Side-chain replacements in an antibody against a SnoaL-like protein

The target was the SnoaL-like domain-containing protein from Acinetobacter gerneri.

Target sequence: MKQFDLKQRAIEFLGLITQGEIQQAYADYAAENMIHHNAYFKGDRESLKNGMLANDQLFPHKIYDVKHVYQDQETVIVHAHLRFEIDDIGMNVIHICRFEQAKIVELWDIGQTIPTEKLNENGVF

Starting antibody Fv, numbered sequentially along each chain: VH: EVQLQQSGTVLARPGASVKMSCEASGYDFDFLAIHWVKQRPGQGLEWIGAIIAPIDLTSYIQKFKGKAKLTAVTSTTSVYMELSSLTNEDSAVYYCTLFDGTSNNDYWGQGTLVTVSA VL: EIVLTQSPVTLSVTPGDSVSLSCRASRDVRNYLHWFQQTSHESPRLLIKYASESVSGIPSRFSGSGSGTDFTLSINSVETEDFGMYFCQQRFYGAKTFGGGTKLEIK

Here is the predicted structure of the unmutated complex.
């Protein structure tokens, strides 16, 4: 029985997306029937993929700095600092990837904009 | 065939605001960005910013942050640019354009002339 | 912010001359560098995409080369309709920056 390193596969998927390799990311890591929960798109795979392609048009070379990765069974949670370009303060983001075999079948993304003045002395990561 | 139709010439006074439109047809604009470009008479091209209308995602070059505001109407294929606090430096032709990242050609609107004078 | 520097600012030539126009980027843009022509009060038209790829409907006398930070547009045997403005544009970064332009004029 083949076991997959799902933490590594989630990081690879999100890395390809943020470096502009969206077609490859979906081909290699996303199930054909993948669904998602991003509120700005229809819930099917292709709608999210097209949204990511559009975002890449405006922000083609994002920086995705992984802070923590957690796994419970087939679900991987990636906590990261996403910057849309080198000088961006960025976003605090969570990506949740549920796998079947080696492919993502369900995806959540949650983000919080990082303010320039932070009241929280512990930071946001 | 893809067409970008822009609104007509605007005459404005210093300190006023102007809002111009760009209507797209013959293309699936759900997830492609509409870009805006400024050209002063006899001058070069300046990229202002872009909008992805369905998700209201905008990007601006620093010079135009606070000067230009890009918006879209969710029920139409129209995007808008508003220029605020107009000065003589804002007198220019403003193009909307669609930059295709594939093998297709770019598409340009005919331009909107803005003239700012006292 | 990335800057594209075009040189020369003006290039005076006789029809039939072969010329090269330079575009230098302040940062690596790989091959995401495009060339435009504007010969009248009309919208710019795309001449070369991705540094060296031909565009349908553009005469073969136009060619592009380069990668990274240094790019060249070549016009082999300039024709009278070629006089006008030439702009480079990078699309590697989020802001789709143009160079300042080169004016190609009759000598």
């Amino acid at each position: 029985m083949k076991q997959f390193d799902l933490k590594q596969r989630a990081i690879e998927f999100l890395g390809l997306i943020t470096q502009g390799e969206i077609q490859q990311a979906y081909a290699d890591y996303a199930a054909e029937n993948m669904i998602h929960h991003n509120a700005y798109f229809k819930g099917d795979r292709e709608s999210l993929k097209n949204g990511m392609l559009a975002n890449d048009q405006l922000f083609p070379h994002k920086i995705y700095d992984v802070k923590h990765v957690y796994q419970d069974q087939e679900t991987v949670i990636v906590h990261a600092h996403l910057r849309f370009e080198i000088d961006d303060i960025g976003m605090n983001v969570i990506h949740i990837c549920r796998f079947e075999q080696a492919k993502i079948v369900e995806l959540w993304d949650i983000g919080q904009t990082i303010p320039t003045e932070k009241l929280n002395e512990n930071g946001v990561f | 065939e893809v067409q970008l139709q822009q609104s007509g010439t605007v005459l404005a006074r210093p300190g006023a605001s102007v809002k111009m439109s760009c209507e797209a047809s013959g293309y699936d604009f759900d997830f492609l960005a509409i870009h805006w470009v400024k050209q002063r008479p006899g001058q070069g091209l300046e990229w202002i910013g872009a909008i992805i209308a369905p998700i209201d995602l905008t990007s601006y070059i620093q010079k135009f942050k606070g000067k230009a505001k890009l918006t879209a109407v969710t029920s139409t294929t129209s995007v808008y640019m508003e220029l605020s606090s107009l000065t003589n430096e804002d007198s220019a032709v403003y193009y909307c354009t669609l930059f295709d990242g594939t093998s297709n050609n770019d598409y340009w609107g005919q331009g909107t002339l803005v003239t700012v004078s006292a | 912010e990335i800057v594209l520097t075009q040189s020369p600012v003006t290039l005076s030539v006789t029809p039939g001359d072969s010329v090269s126009l330079s575009c230098r980027a302040s940062r690596d843009v790989r091959n995401y560098l495009h060339w435009f022509q504007q010969t009248s009060h009309e919208s710019p038209r795309l001449l070369i995409k991705y540094a060296s790829e031909s565009v349908s409907g553009i005469p073969s006398r136009f060619s592009g080369s380069g990668s990274g930070t240094d790019f060249t547009l070549s016009i082999n045997s300039v024709e009278t309709e070629d006089f006008g403005m030439y702009f480079c544009q990078q699309r590697f970064y989020g802001a789709k920056t143009f160079g300042g332009g080169t004016k190609l004029e009759i000598k």

All structures and effects on binding were predicted by computer, and none was measured.

The first trial put tyrosine in place of light Phe92, and predicted affinity was essentially unchanged. Both rings lay against the target's His61. The tyrosine variant also showed a backbone hydrogen bond to that histidine, without evident benefit, so the starting design remained the baseline.

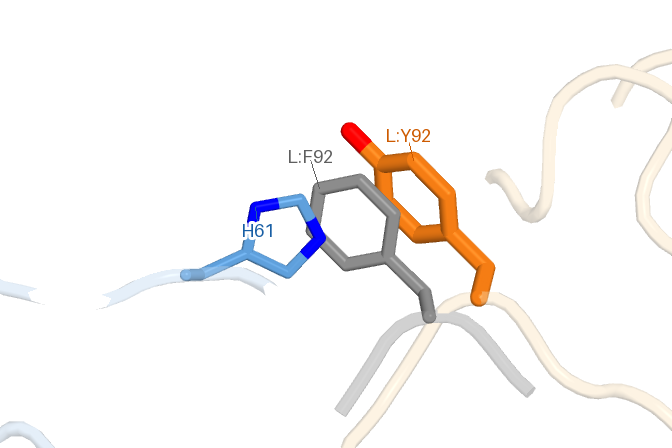
Tyrosine in place of light Phe92 beside target His61, with the old side chain gray, the new one orange and the target blue. Throughout, dashed lines are the polar contacts of just the one model drawn; some don't hold up in repeat predictions, and the text doesn't count them.

Valine in place of heavy Ala33 increased predicted affinity greatly. Alanine had touched the target's Leu58, whereas valine rested against its Ala54 and Gln57, and heavy His35 gained a hydrogen bond to that glutamine. The two extra methyl groups probably filled space beside the target helix. This design became the baseline.

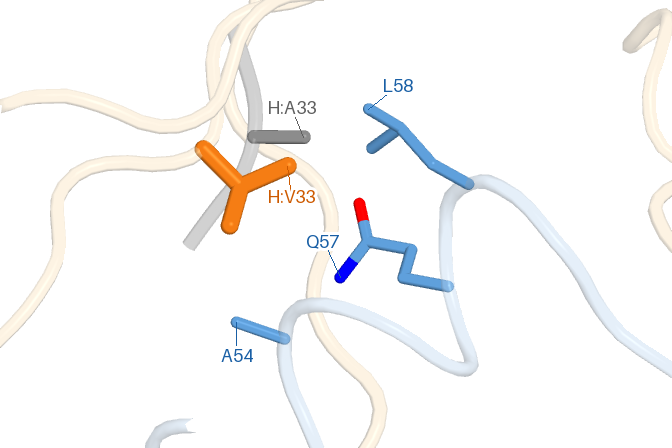
Valine in place of heavy Ala33, with target Ala54, Gln57 and Leu58.

With serine in place of light Gly94, predicted affinity increased. Glycine had only grazed the target's Leu58 and Pro60. Serine met the target's Phe59 and Glu85 and hydrogen-bonded to the glutamate, plausibly because a small hydroxyl group suits a carboxylate neighbor. The serine was carried forward.

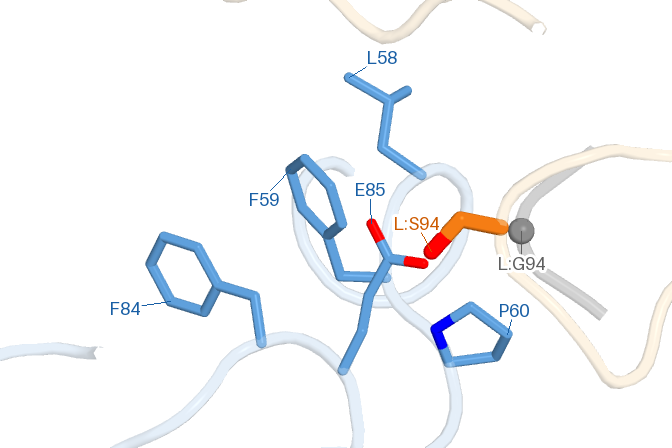
Serine in place of light Gly94, with target Leu58, Phe59, Pro60, Phe84 and Glu85.

Threonine in place of heavy Phe99 left predicted affinity about level. Phenylalanine had leaned on the target's Gln57 and made a backbone hydrogen bond to it, while threonine scarcely reached it. The contacts did not explain why this loss was tolerated. The baseline kept phenylalanine.

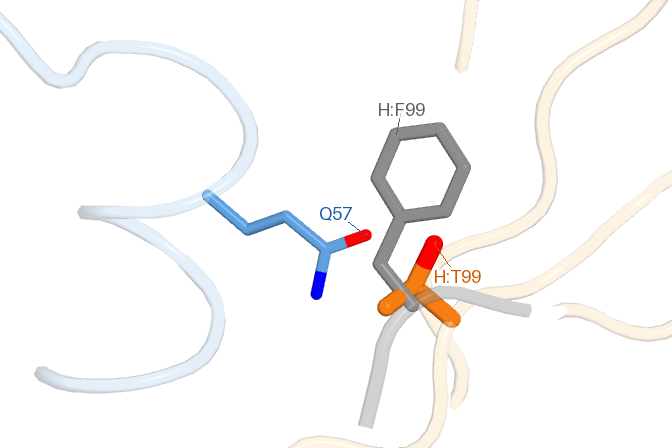
Threonine in place of heavy Phe99, beside target Gln57.

The next trial combined serine in place of heavy Phe31 with arginine in place of light Lys96, and predicted affinity decreased. The phenylalanine had covered the target's Phe41, Asn50, Gly51 and Ala54, a patch that serine only brushed. Lysine had hydrogen-bonded to the target backbone at Gln57 and Leu58, and arginine kept only the Gln57 bond. Nearby contacts also shifted. Losing the broad aromatic face was a likely cost, but neither replacement was tested alone, and both were dropped.

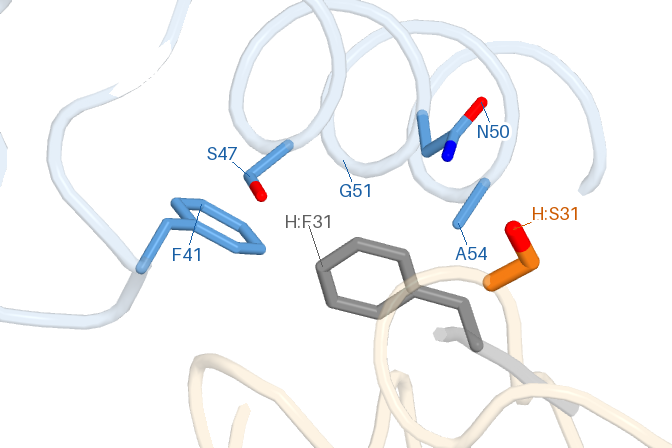
Serine in place of heavy Phe31, with target Phe41, Ser47, Asn50, Gly51 and Ala54.

Alanine in place of heavy Leu57 made little difference to predicted affinity. The shorter side chain gave up contact with the target's Phe59 and only skimmed its Leu58. Heavy Ile52 meanwhile settled against the target's Asn55, which may have compensated. The baseline stood.

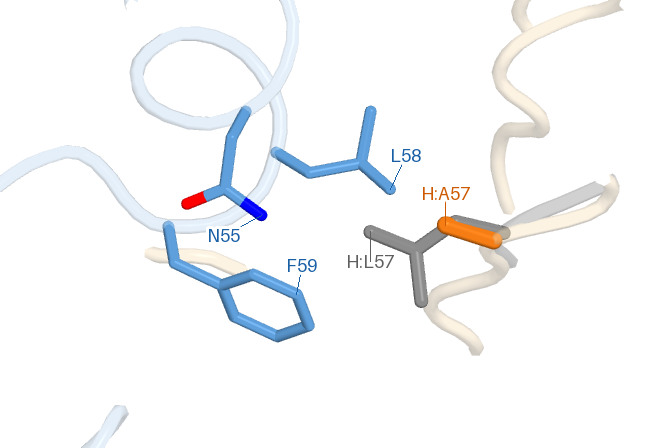
Alanine in place of heavy Leu57, with target Asn55, Leu58 and Phe59.

Tyrosines in place of both heavy Val33 and heavy Ile55 decreased predicted affinity sharply. Valine had fitted against the target's Ala54 and Gln57, and isoleucine had lightly touched its Tyr40 and Phe41. The variant could not be positioned reliably on the target, so its contacts were unknown. A large ring at heavy position 33 might have crowded the helix, but either tyrosine could have been responsible. Neither was kept.

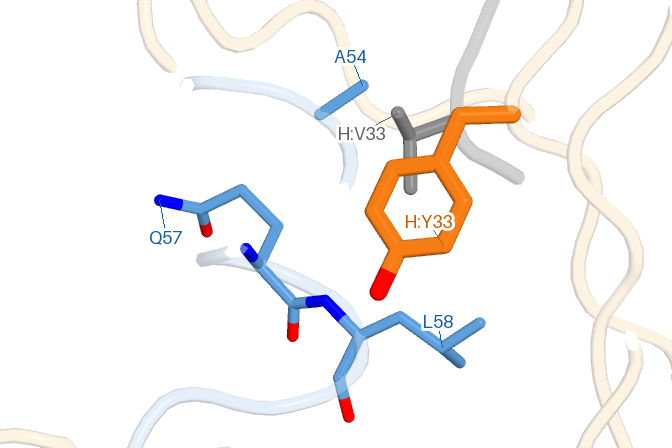
Tyrosine in place of heavy Val33, with target Ala54, Gln57 and Leu58.

Glycine in place of heavy Val33, together with lysine in place of light Arg30, produced a large decrease in predicted affinity. Glycine retained only a faint contact with the target's Gln57, and lysine lost arginine's marginal contact with its His61. The target's Gln57 also lost its hydrogen bond with heavy His35 and its packing with heavy Phe99. This suggested that valine supported a cluster of contacts, although the lysine's share could not be separated. The baseline was retained.

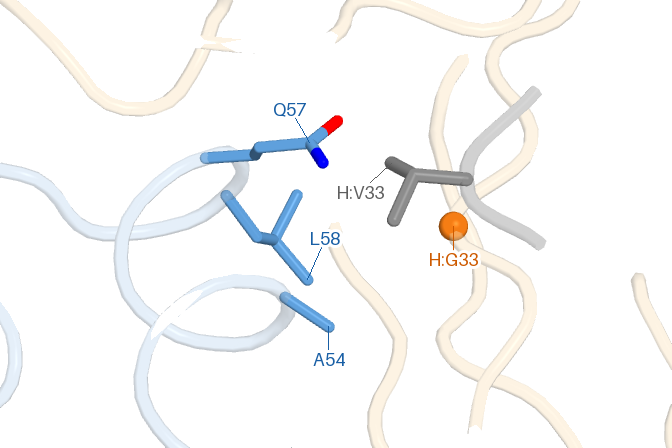
Glycine in place of heavy Val33, with target Ala54, Gln57 and Leu58.

Leucine in place of heavy Ile52 and tryptophan in place of heavy Phe99 together increased predicted affinity. Each kept its predecessor's partners: the target's Ala54 and Leu58 for leucine, and its Gln57 for tryptophan. Around them, heavy Phe31 gained contact with target Ser47, heavy Val33 with target Leu58, and heavy Ile55 with target Tyr40. Some contacts disappeared, including the hydrogen bond from light Ser94 to target Glu85. The pair may have improved the overall fit, though neither could be credited alone. Both entered the baseline.

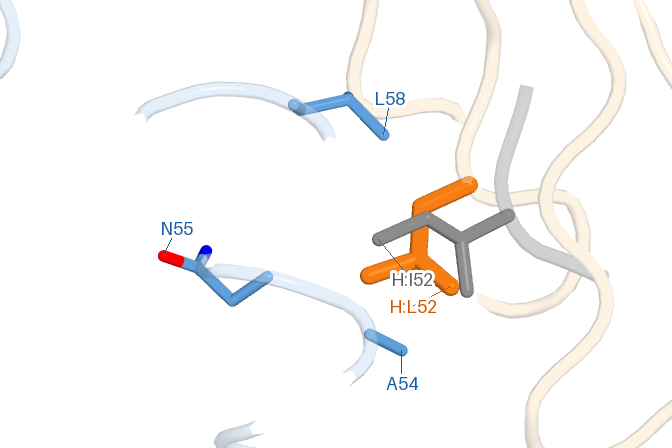
Leucine in place of heavy Ile52, with target Ala54, Asn55 and Leu58.

With valine in place of heavy Gly101, predicted affinity held steady. Glycine had made no consistent contact, whereas valine reached the target's Asn50 and Leu53. However, heavy Leu52, heavy Ile55 and light Arg30 each lost a contact, perhaps offsetting the added nonpolar packing. Glycine stayed.

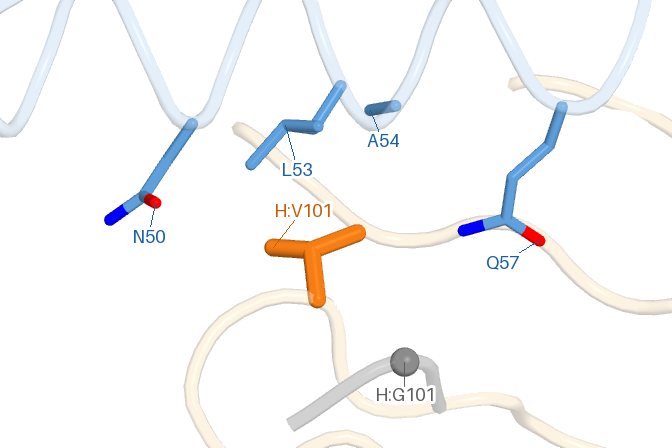
Valine in place of heavy Gly101, with target Asn50, Leu53, Ala54 and Gln57.

Arginine in place of light Phe92 hardly altered predicted affinity. Phenylalanine's packing and backbone hydrogen bond with the target's His61 gave way to glancing contacts with its Pro60 and His61, and light Arg30 lost its bond to the histidine. Together with the earlier tyrosine, this implied that light position 92 was permissive. The baseline did not change.

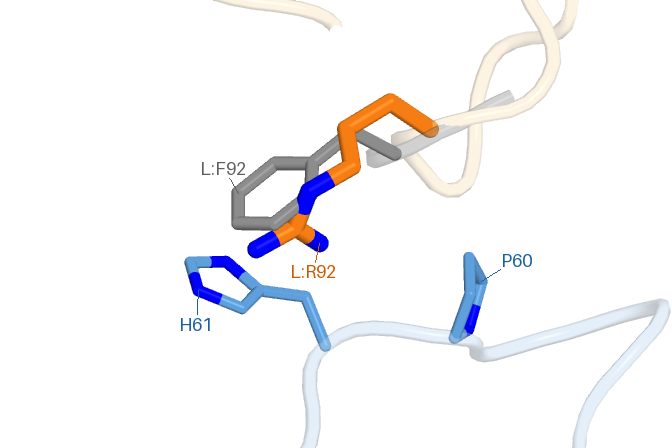
Arginine in place of light Phe92, with target Pro60 and His61.

Leucine in place of heavy Val33 brought a decrease in predicted affinity. Both side chains touched the target's Ala54, Gln57 and Leu58, but with leucine, heavy Ala50 and heavy Leu52 no longer rested on target Leu58. The longer side chain may have displaced its neighbors, and a new salt bridge between heavy Asp30 and target Lys42 apparently did not make up for it. Valine was retained.

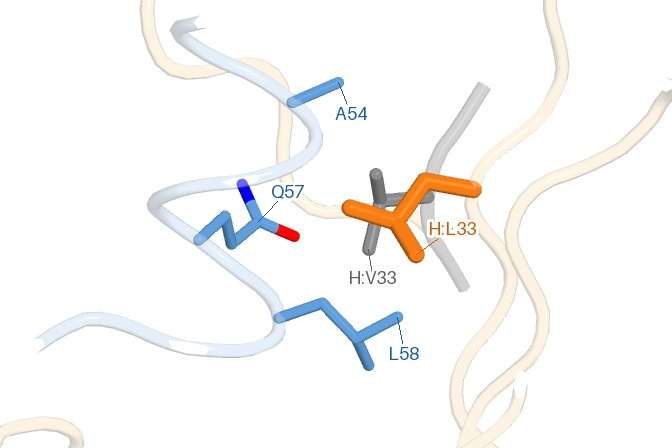
Leucine in place of heavy Val33, with target Ala54, Gln57 and Leu58.

Tyrosine in place of heavy Phe31 left predicted affinity much as it was. The ring still covered the target's Phe41, Asn50 and Gly51, while packing against its Ser47 became a hydrogen bond to that residue's backbone. A hydroxyl gives up water to form such a bond, which may explain the even trade. The replacement was not adopted.

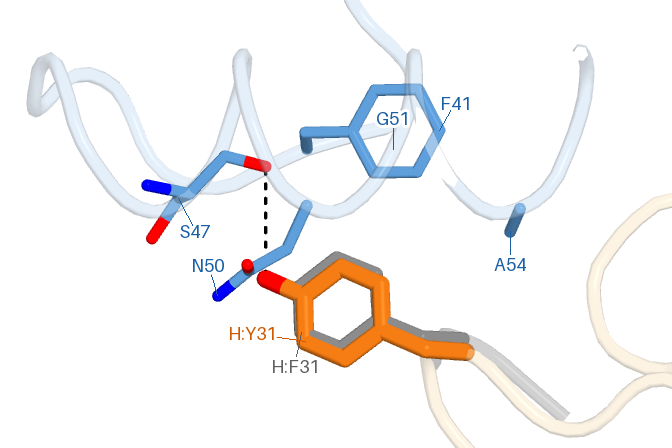
Tyrosine in place of heavy Phe31, with target Phe41, Ser47, Asn50, Gly51 and Ala54.

When tyrosine in place of heavy Phe31 was paired with asparagine in place of heavy Asp106, predicted affinity decreased. Tyrosine made the same contacts as it had alone, and neither residue at heavy position 106 touched the target consistently. Yet the target's Gln57 exchanged its hydrogen bond with heavy His35 for one with light Arg91, and heavy Ala50 and Leu52 each lost some packing. Since tyrosine alone had been neutral, the asparagine was implicated, perhaps through a change in loop shape. The pair was discarded.

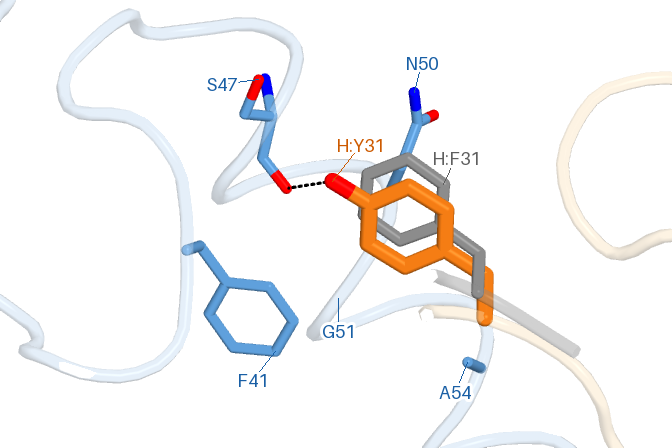
Tyrosine in place of heavy Phe31, near target Phe41, Ser47, Asn50, Gly51 and Ala54.

Lysine in place of heavy Thr58 had no appreciable effect on predicted affinity. Both residues merely skirted the target's Leu58 and Phe59, so the added charge probably stayed in solvent. Threonine remained.

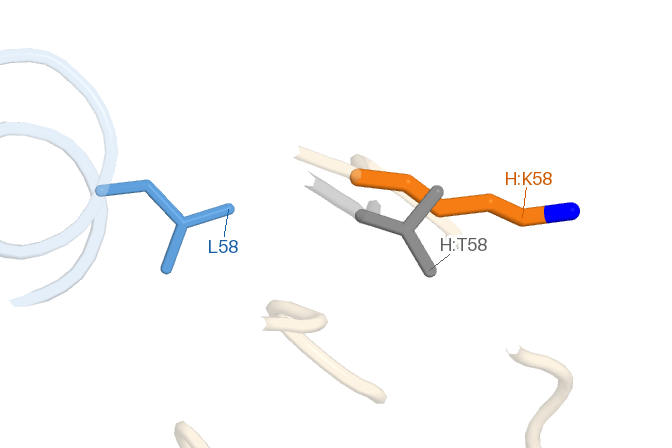
Lysine in place of heavy Thr58, beside target Leu58.

The best design overall carried heavy Val33, Leu52 and Trp99 and light Ser94. Its predicted affinity was greatly increased over the start, and its interface was modelled with confidence.

Final sequence: VH: EVQLQQSGTVLARPGASVKMSCEASGYDFDFLVIHWVKQRPGQGLEWIGAILAPIDLTSYIQKFKGKAKLTAVTSTTSVYMELSSLTNEDSAVYYCTLWDGTSNNDYWGQGTLVTVSA VL: EIVLTQSPVTLSVTPGDSVSLSCRASRDVRNYLHWFQQTSHESPRLLIKYASESVSGIPSRFSGSGSGTDFTLSINSVETEDFGMYFCQQRFYSAKTFGGGTKLEIK

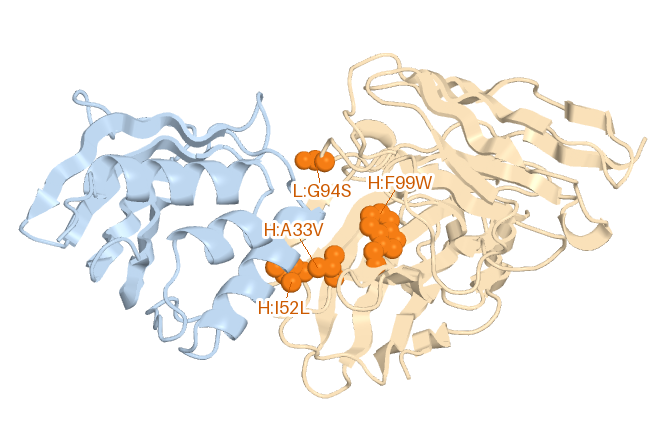
The whole final complex, with the target pale blue, the binder pale orange and the side chains that differ from the start as orange spheres.

The predictions favored a close fit around the target's Ala54, Gln57 and Leu58. Heavy position 33 was best served by compact, branched valine, which outperformed both alanine and leucine. Heavy Leu52 and Trp99 were favored as a nonpolar pair, while heavy His35 and light Lys96 supplied hydrogen bonds to the same stretch. On the flanks, the preferred designs had an aromatic ring at heavy position 31 over the target's Phe41, Asn50 and Gly51, and a small polar serine at light position 94 near its Glu85.

The predictions disfavored combinations that put glycine or tyrosine at heavy position 33, removed the ring at heavy position 31, or neutralized heavy Asp106. Light position 92 and heavy positions 57, 58 and 101 tolerated the replacements tried but offered no predicted gain.